How does a binder hold a site where greasy side chains, exposed backbone and charged groups lie side by side, many of them on loops? Burying the greasy surfaces releases water, but each polar group buried along with them needs a new partner. That is the problem posed by our target, an NAD-dependent protein deacylase from Herpetosiphon, and our binder is a nanobody. All the structures and outcomes here are computed predictions, and real binding may differ.

Here is the target: MTELFDQGLIATLRAARSLTILTGAGMSAESGIPTFRDSLTGLWNTFEIEQVASLAGYLQQPQAVWGWYHTHRQQILAVQPNLGHVALAQLEQHISSVTLITQNIDALHQRAGSSNVIELHGTIDTIRCSAGDHGISAWPDQPDLPLCAVCGAPLRPDVVWFGERLDLAKIQAAEFASQTCDVFLAIGTSGLVAPAATFPMTARAHRARLIDLNLEDTPLSRHARHRLRGPAAQLLPALVAATWPEA

And here is the starting nanobody: QLQLQESGPGLVKPSETLSLTCTVSGGFIESYNYFWGWIRQPPGKGLEWIGDIYYNGIAFYNPSLENRVTISVDTSKNQFSLKLSSVTAADTAVYYCARIFSSPIFGPIVDVRGQGTLVTVSS

Modelled complex:
Amino acid sequence: MTELFDQGLIATLRAARSLTILTGAGMSAESGIPTFRDSLTGLWNTFEIEQVASLAGYLQQPQAVWGWYHTHRQQILAVQPNLGHVALAQLEQHISSVTLITQNIDALHQRAGSSNVIELHGTIDTIRCSAGDHGISAWPDQPDLPLCAVCGAPLRPDVVWFGERLDLAKIQAAEFASQTCDVFLAIGTSGLVAPAATFPMTARAHRARLIDLNLEDTPLSRHARHRLRGPAAQLLPALVAATWPEA
Amino acid sequence: QLQLQESGPGLVKPSETLSLTCTVSGGFIESYNYFWGWIRQPPGKGLEWIGDIYYNGIAFYNPSLENRVTISVDTSKNQFSLKLSSVTAADTAVYYCARIFSSPIFGPIVDVRGQGTLVTVSS
């Protein structure tokens, strides 16, 4: 096996007691889930966001927008967690505390076996009432618009839409995990998504060793002690194998 | 309704520092889902992201500019600012401040933008 990883990185992971992981859209893209983020200029793309990613847009065309999310969920169900997702779940066998913070809504980390996942932007696995707090239920996997049994309003994806607030408890848990970890591993993130992009910087300020894994450099990359360039589905299994070789 | 307003000198001499302030009104700069950013458009060219800042002071910069740019935030004044040092004629542009929202599907997008201010670098 070629030496892909510097020995300082290997030693750091072997000694780690507390690992915080941040994953972004790049992780899911390697499983075949499309992304819309392709450059720094993507900050200007607001073309139809409000139609498919806001409560107001949903309520104007609820069947059409539901259909769009149903199709997106079917695309997610048609793919598998990649070997990178599996490798991240395997880290829980070697490091006593592993917290995984994800920008993604696809639940691929949970499907791969990760047990401590903070989904900052919600999940495509559940739905809730669009009009009030009437509980959370599983996604019904149907093309027809589901309605709330309590009030008759459309049910909606349990994802964070344009203008909506993030769950403060999730933010506080992610900040705590970032402030207290020995090692912070950022994977497939653009470095442009709030608040997620701030967590690696918080960890570095609290003396964690920051590792950046991405296909290309991002605004985060210059702050990382270790930079790994390549697909997460290839690099993460290789890193686990190099760090904890089986006897 | 949240509004952003740029302020600062419209003329800067070469080699000096360009300095702009963005004032946020109708809302608070301290927010969990937003970065506060600077973008510019040189004459006849596309938009260029300069950098952005979270309300707690953590900032990210365009790698092509990072040696010359500083963005700062003052939550007590509800303002954030841009300093770009050692300017040349290539830095002549319309400068915009922006609030940047994170979409889990579409990534970061600008949801509120200032009107823009022309800054000319002239010898």

We number each chain sequentially, without an antibody numbering scheme. The nanobody's binding loops are CDR1, CDR2 and CDR3, and each trial modifies the best design so far, which we call the parent.

## Trial 1: Position 54

When we swap Tyr54 to Phe in CDR2, the predicted complex is tighter. Both rings rest against the target's Ala194, Pro195 and Thr198, so the contacts alone don't explain the gain. Perhaps this largely nonpolar patch offers the tyrosine hydroxyl little in exchange for the water it loses. We carry Phe54 forward.

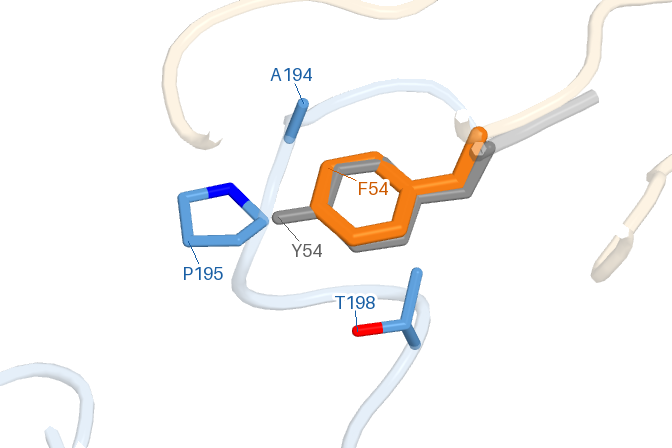
Tyr54 to Phe beside target Ala194, Pro195 and Thr198, with the old side chain gray, the new one orange and target residues blue. Only one of the repeated predictions is pictured each time, with dashes for its possible hydrogen bonds; only those that persist from model to model count as bonds in the text.

## Trial 2: Positions 34, 52 and 110

As for Tyr34 to Gly, Asp52 to Glu and Val110 to Ile, this variant is expected to bind more loosely than the parent. Positions 34 and 52 only graze the target before and after, while 110 moves from target Trp44 to Leu43.

Along CDR1, Tyr32 leaves target Ile171, Phe35 leaves target Val193, and Asn33 loses its hydrogen bond to the backbone of target Glu164. Glycine may be unsettling that loop, though we cannot separate the swaps. The parent stays.

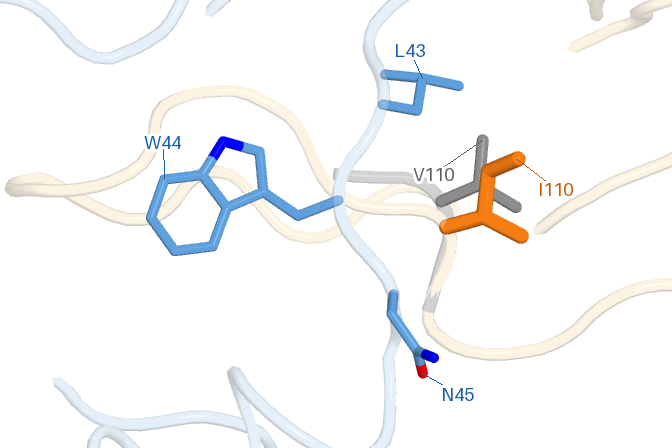
Val110 to Ile, with target Leu43, Trp44 and Asn45.

## Trial 3: Positions 60, 105 and 108

Versus the parent, a variant with Phe60 to Leu, Ile105 to Leu and Pro108 to Ser is predicted to bind worse. The Phe60 ring spans target Ala197, Met201, Pro219 and Leu220, whereas leucine meets only Leu192. Binder residue 105 gives up target Trp68 and Tyr69, and Ser108 finds no lasting partner where proline touches target Leu192.

The whole nanobody shifts, and its new contacts apparently fail to repay the lost nonpolar packing. We keep none of these swaps.

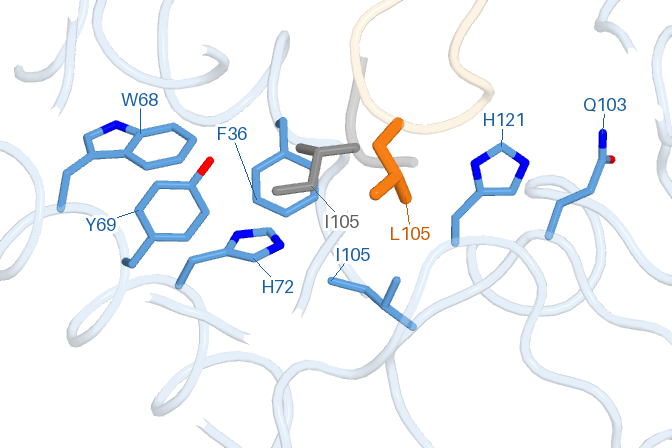
Binder Ile105 to Leu, among target residues including Phe36, Trp68, Tyr69 and the target's own Ile105.

## Trial 4: Positions 35, 102 and 105

We alter the binder with Phe35 to Tyr, Ser102 to Glu and Ile105 to Leu. Its predicted grip loosens greatly, and the parent stands. The variant cannot be placed reliably, so we have only the old contacts to reason from.

Phe35 sits among target Leu192, Val193, Ala194, Ala197 and Thr198, and Ser102 hydrogen-bonds to the backbone of that same Ala194. An added hydroxyl and a longer, charged side chain could both be hard to bury there.

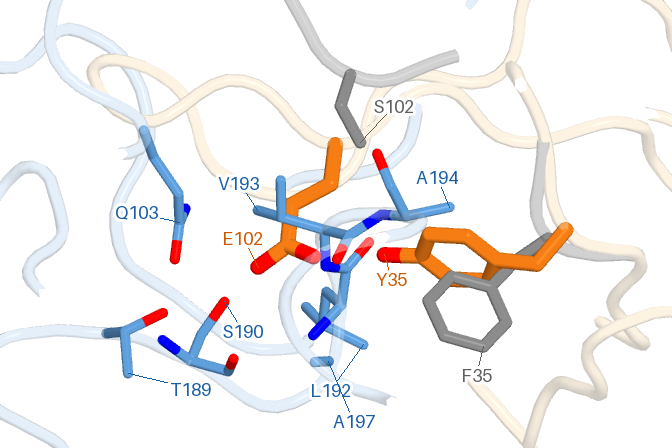
Phe35 to Tyr and Ser102 to Glu, laid onto the parent's pose near target Leu192, Val193, Ala194 and Ala197.

## Trial 5: Positions 58 and 110

Swapping Ile58 to His and Val110 to Met is predicted to make a far looser binder. In the parent, Ile58 lies against target Thr198 and Met201, and Val110 against target Trp44. Trading compact, branched hydrocarbons for a polar ring and a long flexible chain may spoil either fit, but no trustworthy pose emerges to tell us. We set both swaps aside.

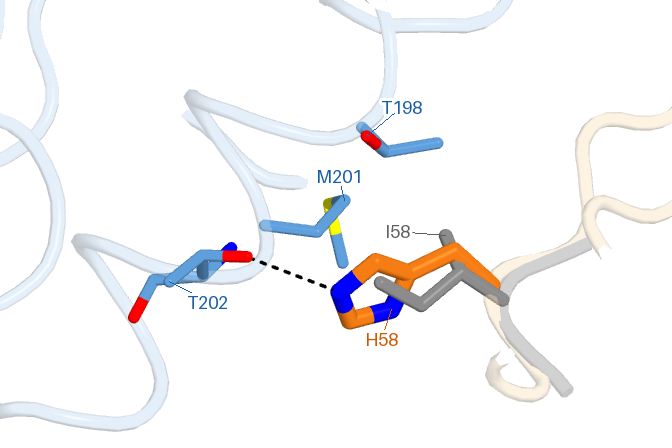
Ile58 to His, with target Thr198, Met201 and Thr202.

## Trial 6: Positions 101, 102 and 111

What happens with Phe101 to Trp, Ser102 to Thr and Asp111 to Trp? Predicted binding goes up sharply. Residue 101 keeps target Trp161 and Phe162 and exchanges Val160 for Ala53. Thr102 stays on target Val193, without serine's hydrogen bond. Where Asp111 meets only target Phe162, tryptophan also reaches Asn45, Glu50, Ala53 and Ser54.

Nearby, binder Val110 gains a backbone-to-backbone hydrogen bond with target Asn45. The broad indole rings plausibly bridge the target's aromatic loop and a neighboring helix, although this trial credits no single swap. All three enter the parent.

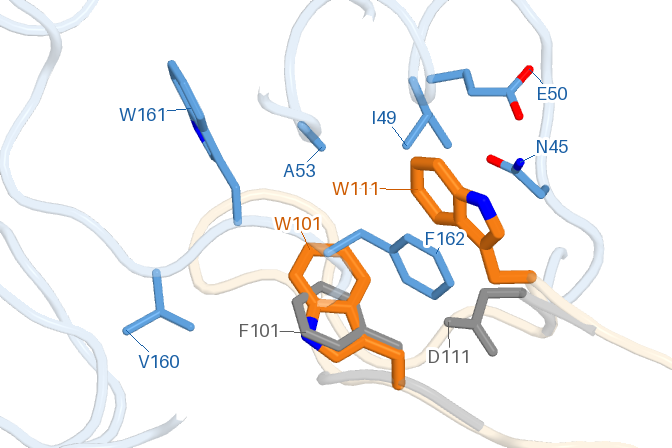
Phe101 to Trp and Asp111 to Trp, with target Asn45, Glu50, Ala53, Trp161 and Phe162.

## Trial 7: Position 104

When Pro104 to Ala is introduced, the modelled complex is weaker. Either residue touches the target's Ile105 and His121, so the contacts offer no explanation. Proline restricts the backbone, and that may help in this particular version of CDR3. The parent is unchanged.

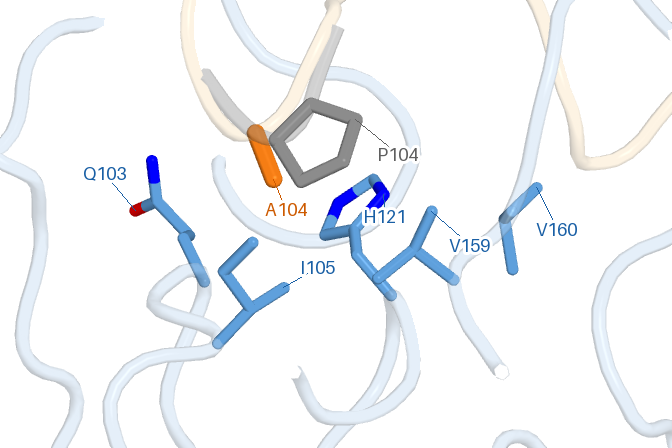
Pro104 to Ala, with target Gln103, Ile105 and His121.

## Trial 8: Positions 102 and 104

As for Thr102 to Gly together with Pro104 to Ala, this binder is predicted to hold the target more tightly. Threonine presses on target Val193, while glycine merely brushes it and His121. Residue 104 moves from the target's Ile105 and His121 to its Gln103 and Asn104. Binder Tyr34 and Phe106 pick up target Phe162 and Ala53 respectively, though binder Ile105 leaves target Tyr69 and His72.

Notice that the same alanine has just lost out with threonine at 102. Glycine may give the loop freedom to settle differently, so that alanine now suits it. We carry the pair forward.

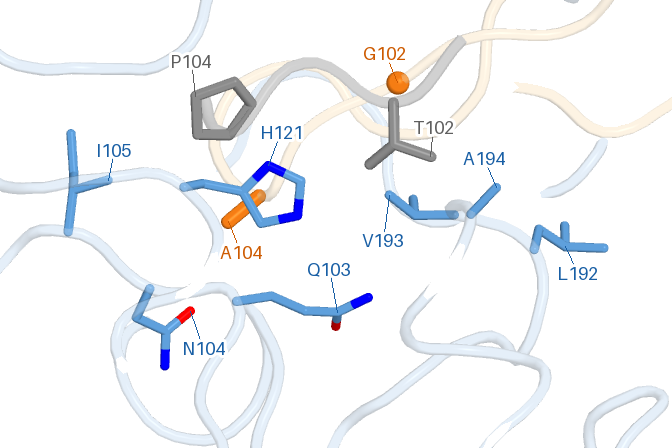
Pro104 to Ala and Thr102 to Gly, with target Gln103, Asn104, His121 and Val193.

## Trial 9: Positions 102, 109 and 110

Versus the parent, the combination of Gly102 to Gln, Ile109 to Gln and Val110 to Thr is expected to bind far worse. It has no dependable pose. In the parent, Ile109 lies on target Asn45 and Ile49, and Val110 covers target Leu43 and Trp44. Making both polar may weaken that packing, while glutamine at 102 may crowd the loop. We keep the parent.

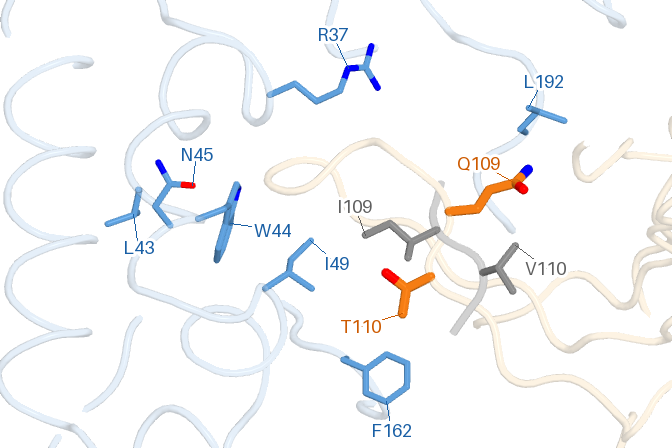
Ile109 to Gln and Val110 to Thr, with target Leu43, Trp44, Asn45 and Ile49.

## Trial 10: Position 111

We alter the binder by returning Trp111 to Asp, and its computed grip loosens. Aspartate keeps target Phe162 but loses Asn45 and Glu50, and framework residues Ile39 and Tyr96 lose target Leu43 and Trp44 respectively.

This single swap shows that Trp111 contributes in its own right. It probably covers more surface, and it avoids putting a negative charge near target Glu50. Tryptophan stays.

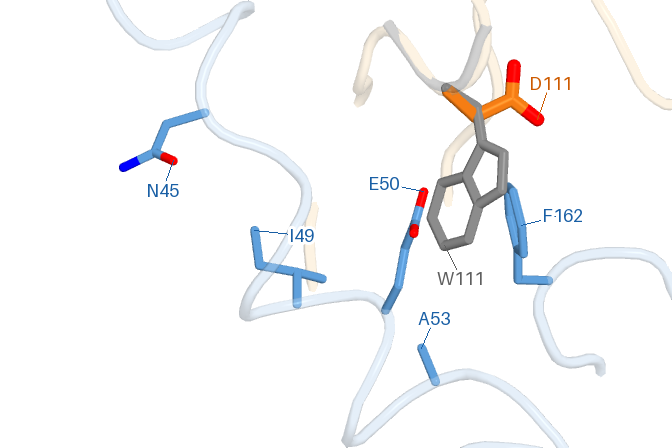
Trp111 to Asp, with target Asn45, Glu50 and Phe162.

## Trial 11: Positions 35 and 105

Swapping Phe35 to Asn and Ile105 to Leu is expected to make a looser binder than the parent. Asn35 hydrogen-bonds to the backbone of target Leu192 and still touches Ala194, but loses the ring's contacts with Val193, Ala197 and Thr198. Binder residue 105 keeps its backbone bond to target Phe36 while moving from the target's Ile105 to Trp68 and His72.

A new hydrogen bond may be poor payment for a well-packed ring, though leucine could share the blame. Neither swap is kept.

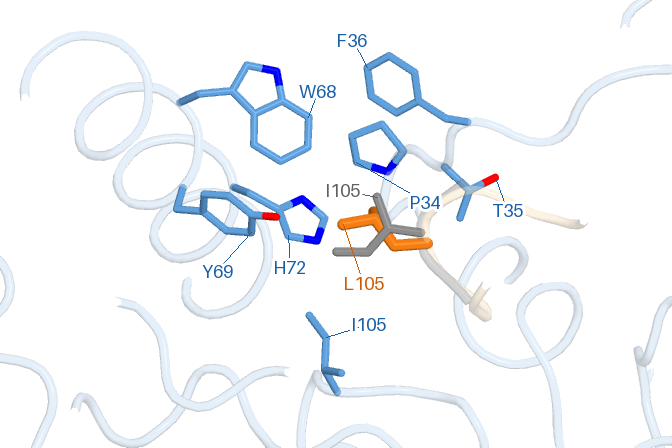
Binder Ile105 to Leu, with the target's Phe36, Trp68, His72 and Ile105.

## Trial 12: Positions 33, 52 and 102

What happens with Asn33 to Asp, Asp52 to Ala and Gly102 to Leu is that predicted binding falls steeply. The variant's placement is too uncertain to read. In the parent, residues 52 and 102 hardly meet the target, and Asn33 hydrogen-bonds to the backbone of target Glu164.

Aspartate would remove a hydrogen-bond donor and bring like charges together, and leucine may not fit at 102. Those remain guesses, and the parent stands.

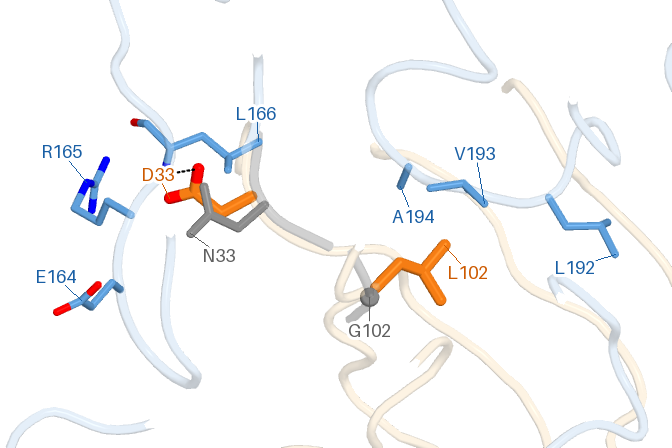
Asn33 to Asp and Gly102 to Leu, with target Glu164, Leu192, Val193 and Ala194.

## Trial 13: Position 107

When we introduce Gly107 to Tyr, the predicted complex is much weaker. Glycine only skims target Arg37 and Val193, whereas tyrosine lies against Ala25, Thr35 and Arg37. But the nanobody moves, and its Tyr34, Ile39 and Leu47 lose target Phe162, Leu43 and Trp44 respectively.

The ring seems to win room by displacing the rest of the binder, so a residue with little contact need not mark a space to fill. We keep glycine.

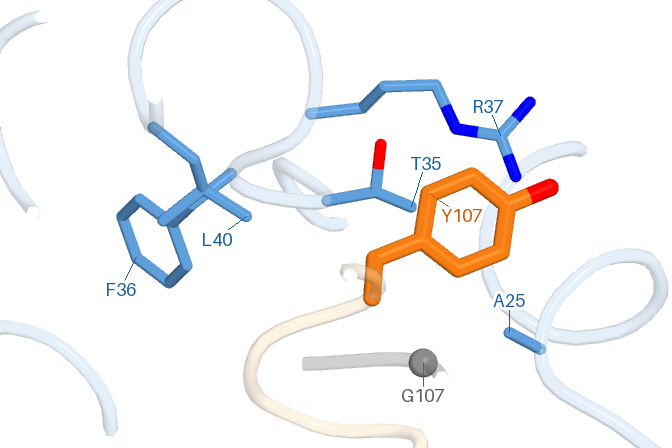
Gly107 to Tyr, with target Ala25, Thr35 and Arg37.

## Trial 14: Positions 103, 106 and 111

As for Ser103 to Glu, Phe106 to Trp and Trp111 to Asn, the variant is modelled as binding far more loosely. Residue 103 makes little contact either way. Trp106 meets the same target residues as phenylalanine: Phe36, Ile49, Val52, Ala53 and Trp68. Asn111 keeps target Phe162 and hydrogen-bonds to Glu50, but loses Asn45.

The framework contacts lost in trial 10 go again, suggesting that removing Trp111 is part of the cost. Added charge or bulk in the loop may also matter. The parent stays.

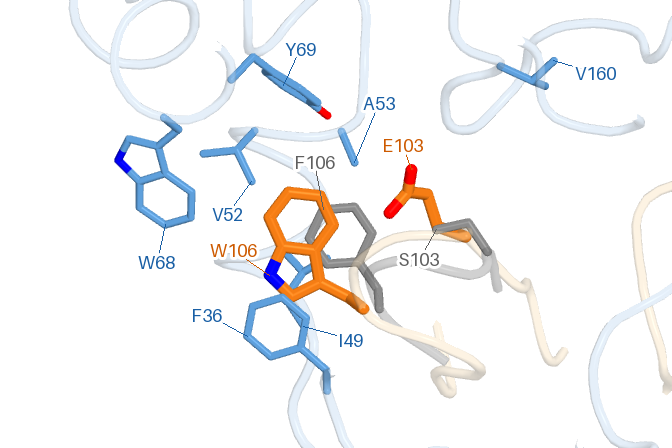
Phe106 to Trp and Ser103 to Glu, with target Phe36, Ile49, Val52, Ala53 and Trp68.

## Trial 15: Positions 35, 105 and 111

Swapping Phe35 to Tyr, Ile105 to Leu and Trp111 to Asp is predicted to make a much looser binder. Tyr35 holds target Leu192, Val193 and Ala194 but loses Ala197 and Thr198. Leu105 trades the target's Ile105 for Trp68 and His72 and lacks the backbone bond to Phe36. Asp111 retains only target Phe162.

The aspartate alone gives a smaller setback, so one or both of the other swaps probably add to it. We keep none of them.

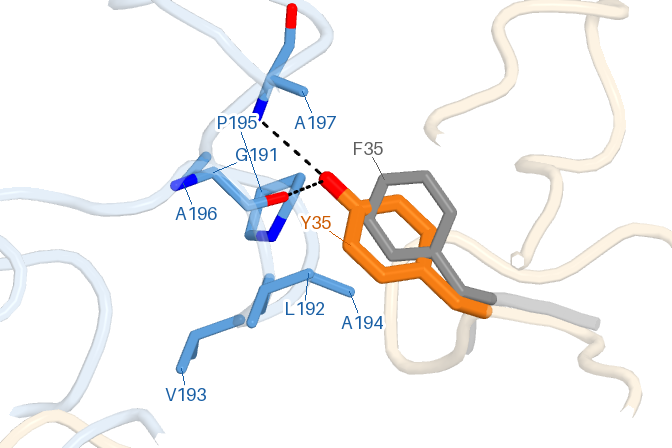
Phe35 to Tyr, with target Leu192, Val193, Ala194 and Ala197.

## What this target wants

The best design overall comes from trial 8 and is predicted to bind far better than the start. It carries Tyr54 to Phe, Phe101 to Trp, Ser102 to Gly, Pro104 to Ala and Asp111 to Trp.

Here is its sequence: QLQLQESGPGLVKPSETLSLTCTVSGGFIESYNYFWGWIRQPPGKGLEWIGDIFYNGIAFYNPSLENRVTISVDTSKNQFSLKLSSVTAADTAVYYCARIWGSAIFGPIVWVRGQGTLVTVSS

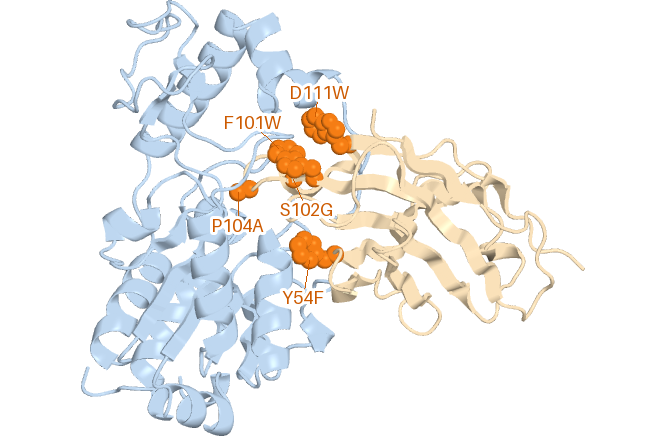
The whole final complex, with the target pale blue, the binder pale orange and side chains that differ from the start as orange spheres.

The predictions favor broad nonpolar coverage. Binder Phe35, Phe54, Ile58 and Phe60 cover the target stretch from Leu192 to Met201. In CDR3, Trp101 and Trp111 meet target Phe162, with the clearest evidence for Trp111, and Phe106 sits against target Phe36 and Trp68. Branched hydrocarbons at binder positions 105, 109 and 110 add packing, while the backbones of 105 and 110 and the side chain of Asn33 supply hydrogen bonds to the target's backbone.

Between these anchors, the predictions favor small residues: Gly102 paired with Ala104, and Gly107. They argue against a bulky ring at 107 and against trading Trp111 for a small polar residue. With less certainty, because those swaps come in groups, they also argue against long side chains at 102, leucine at 105, and polar replacements at 35, 58, 109 and 110.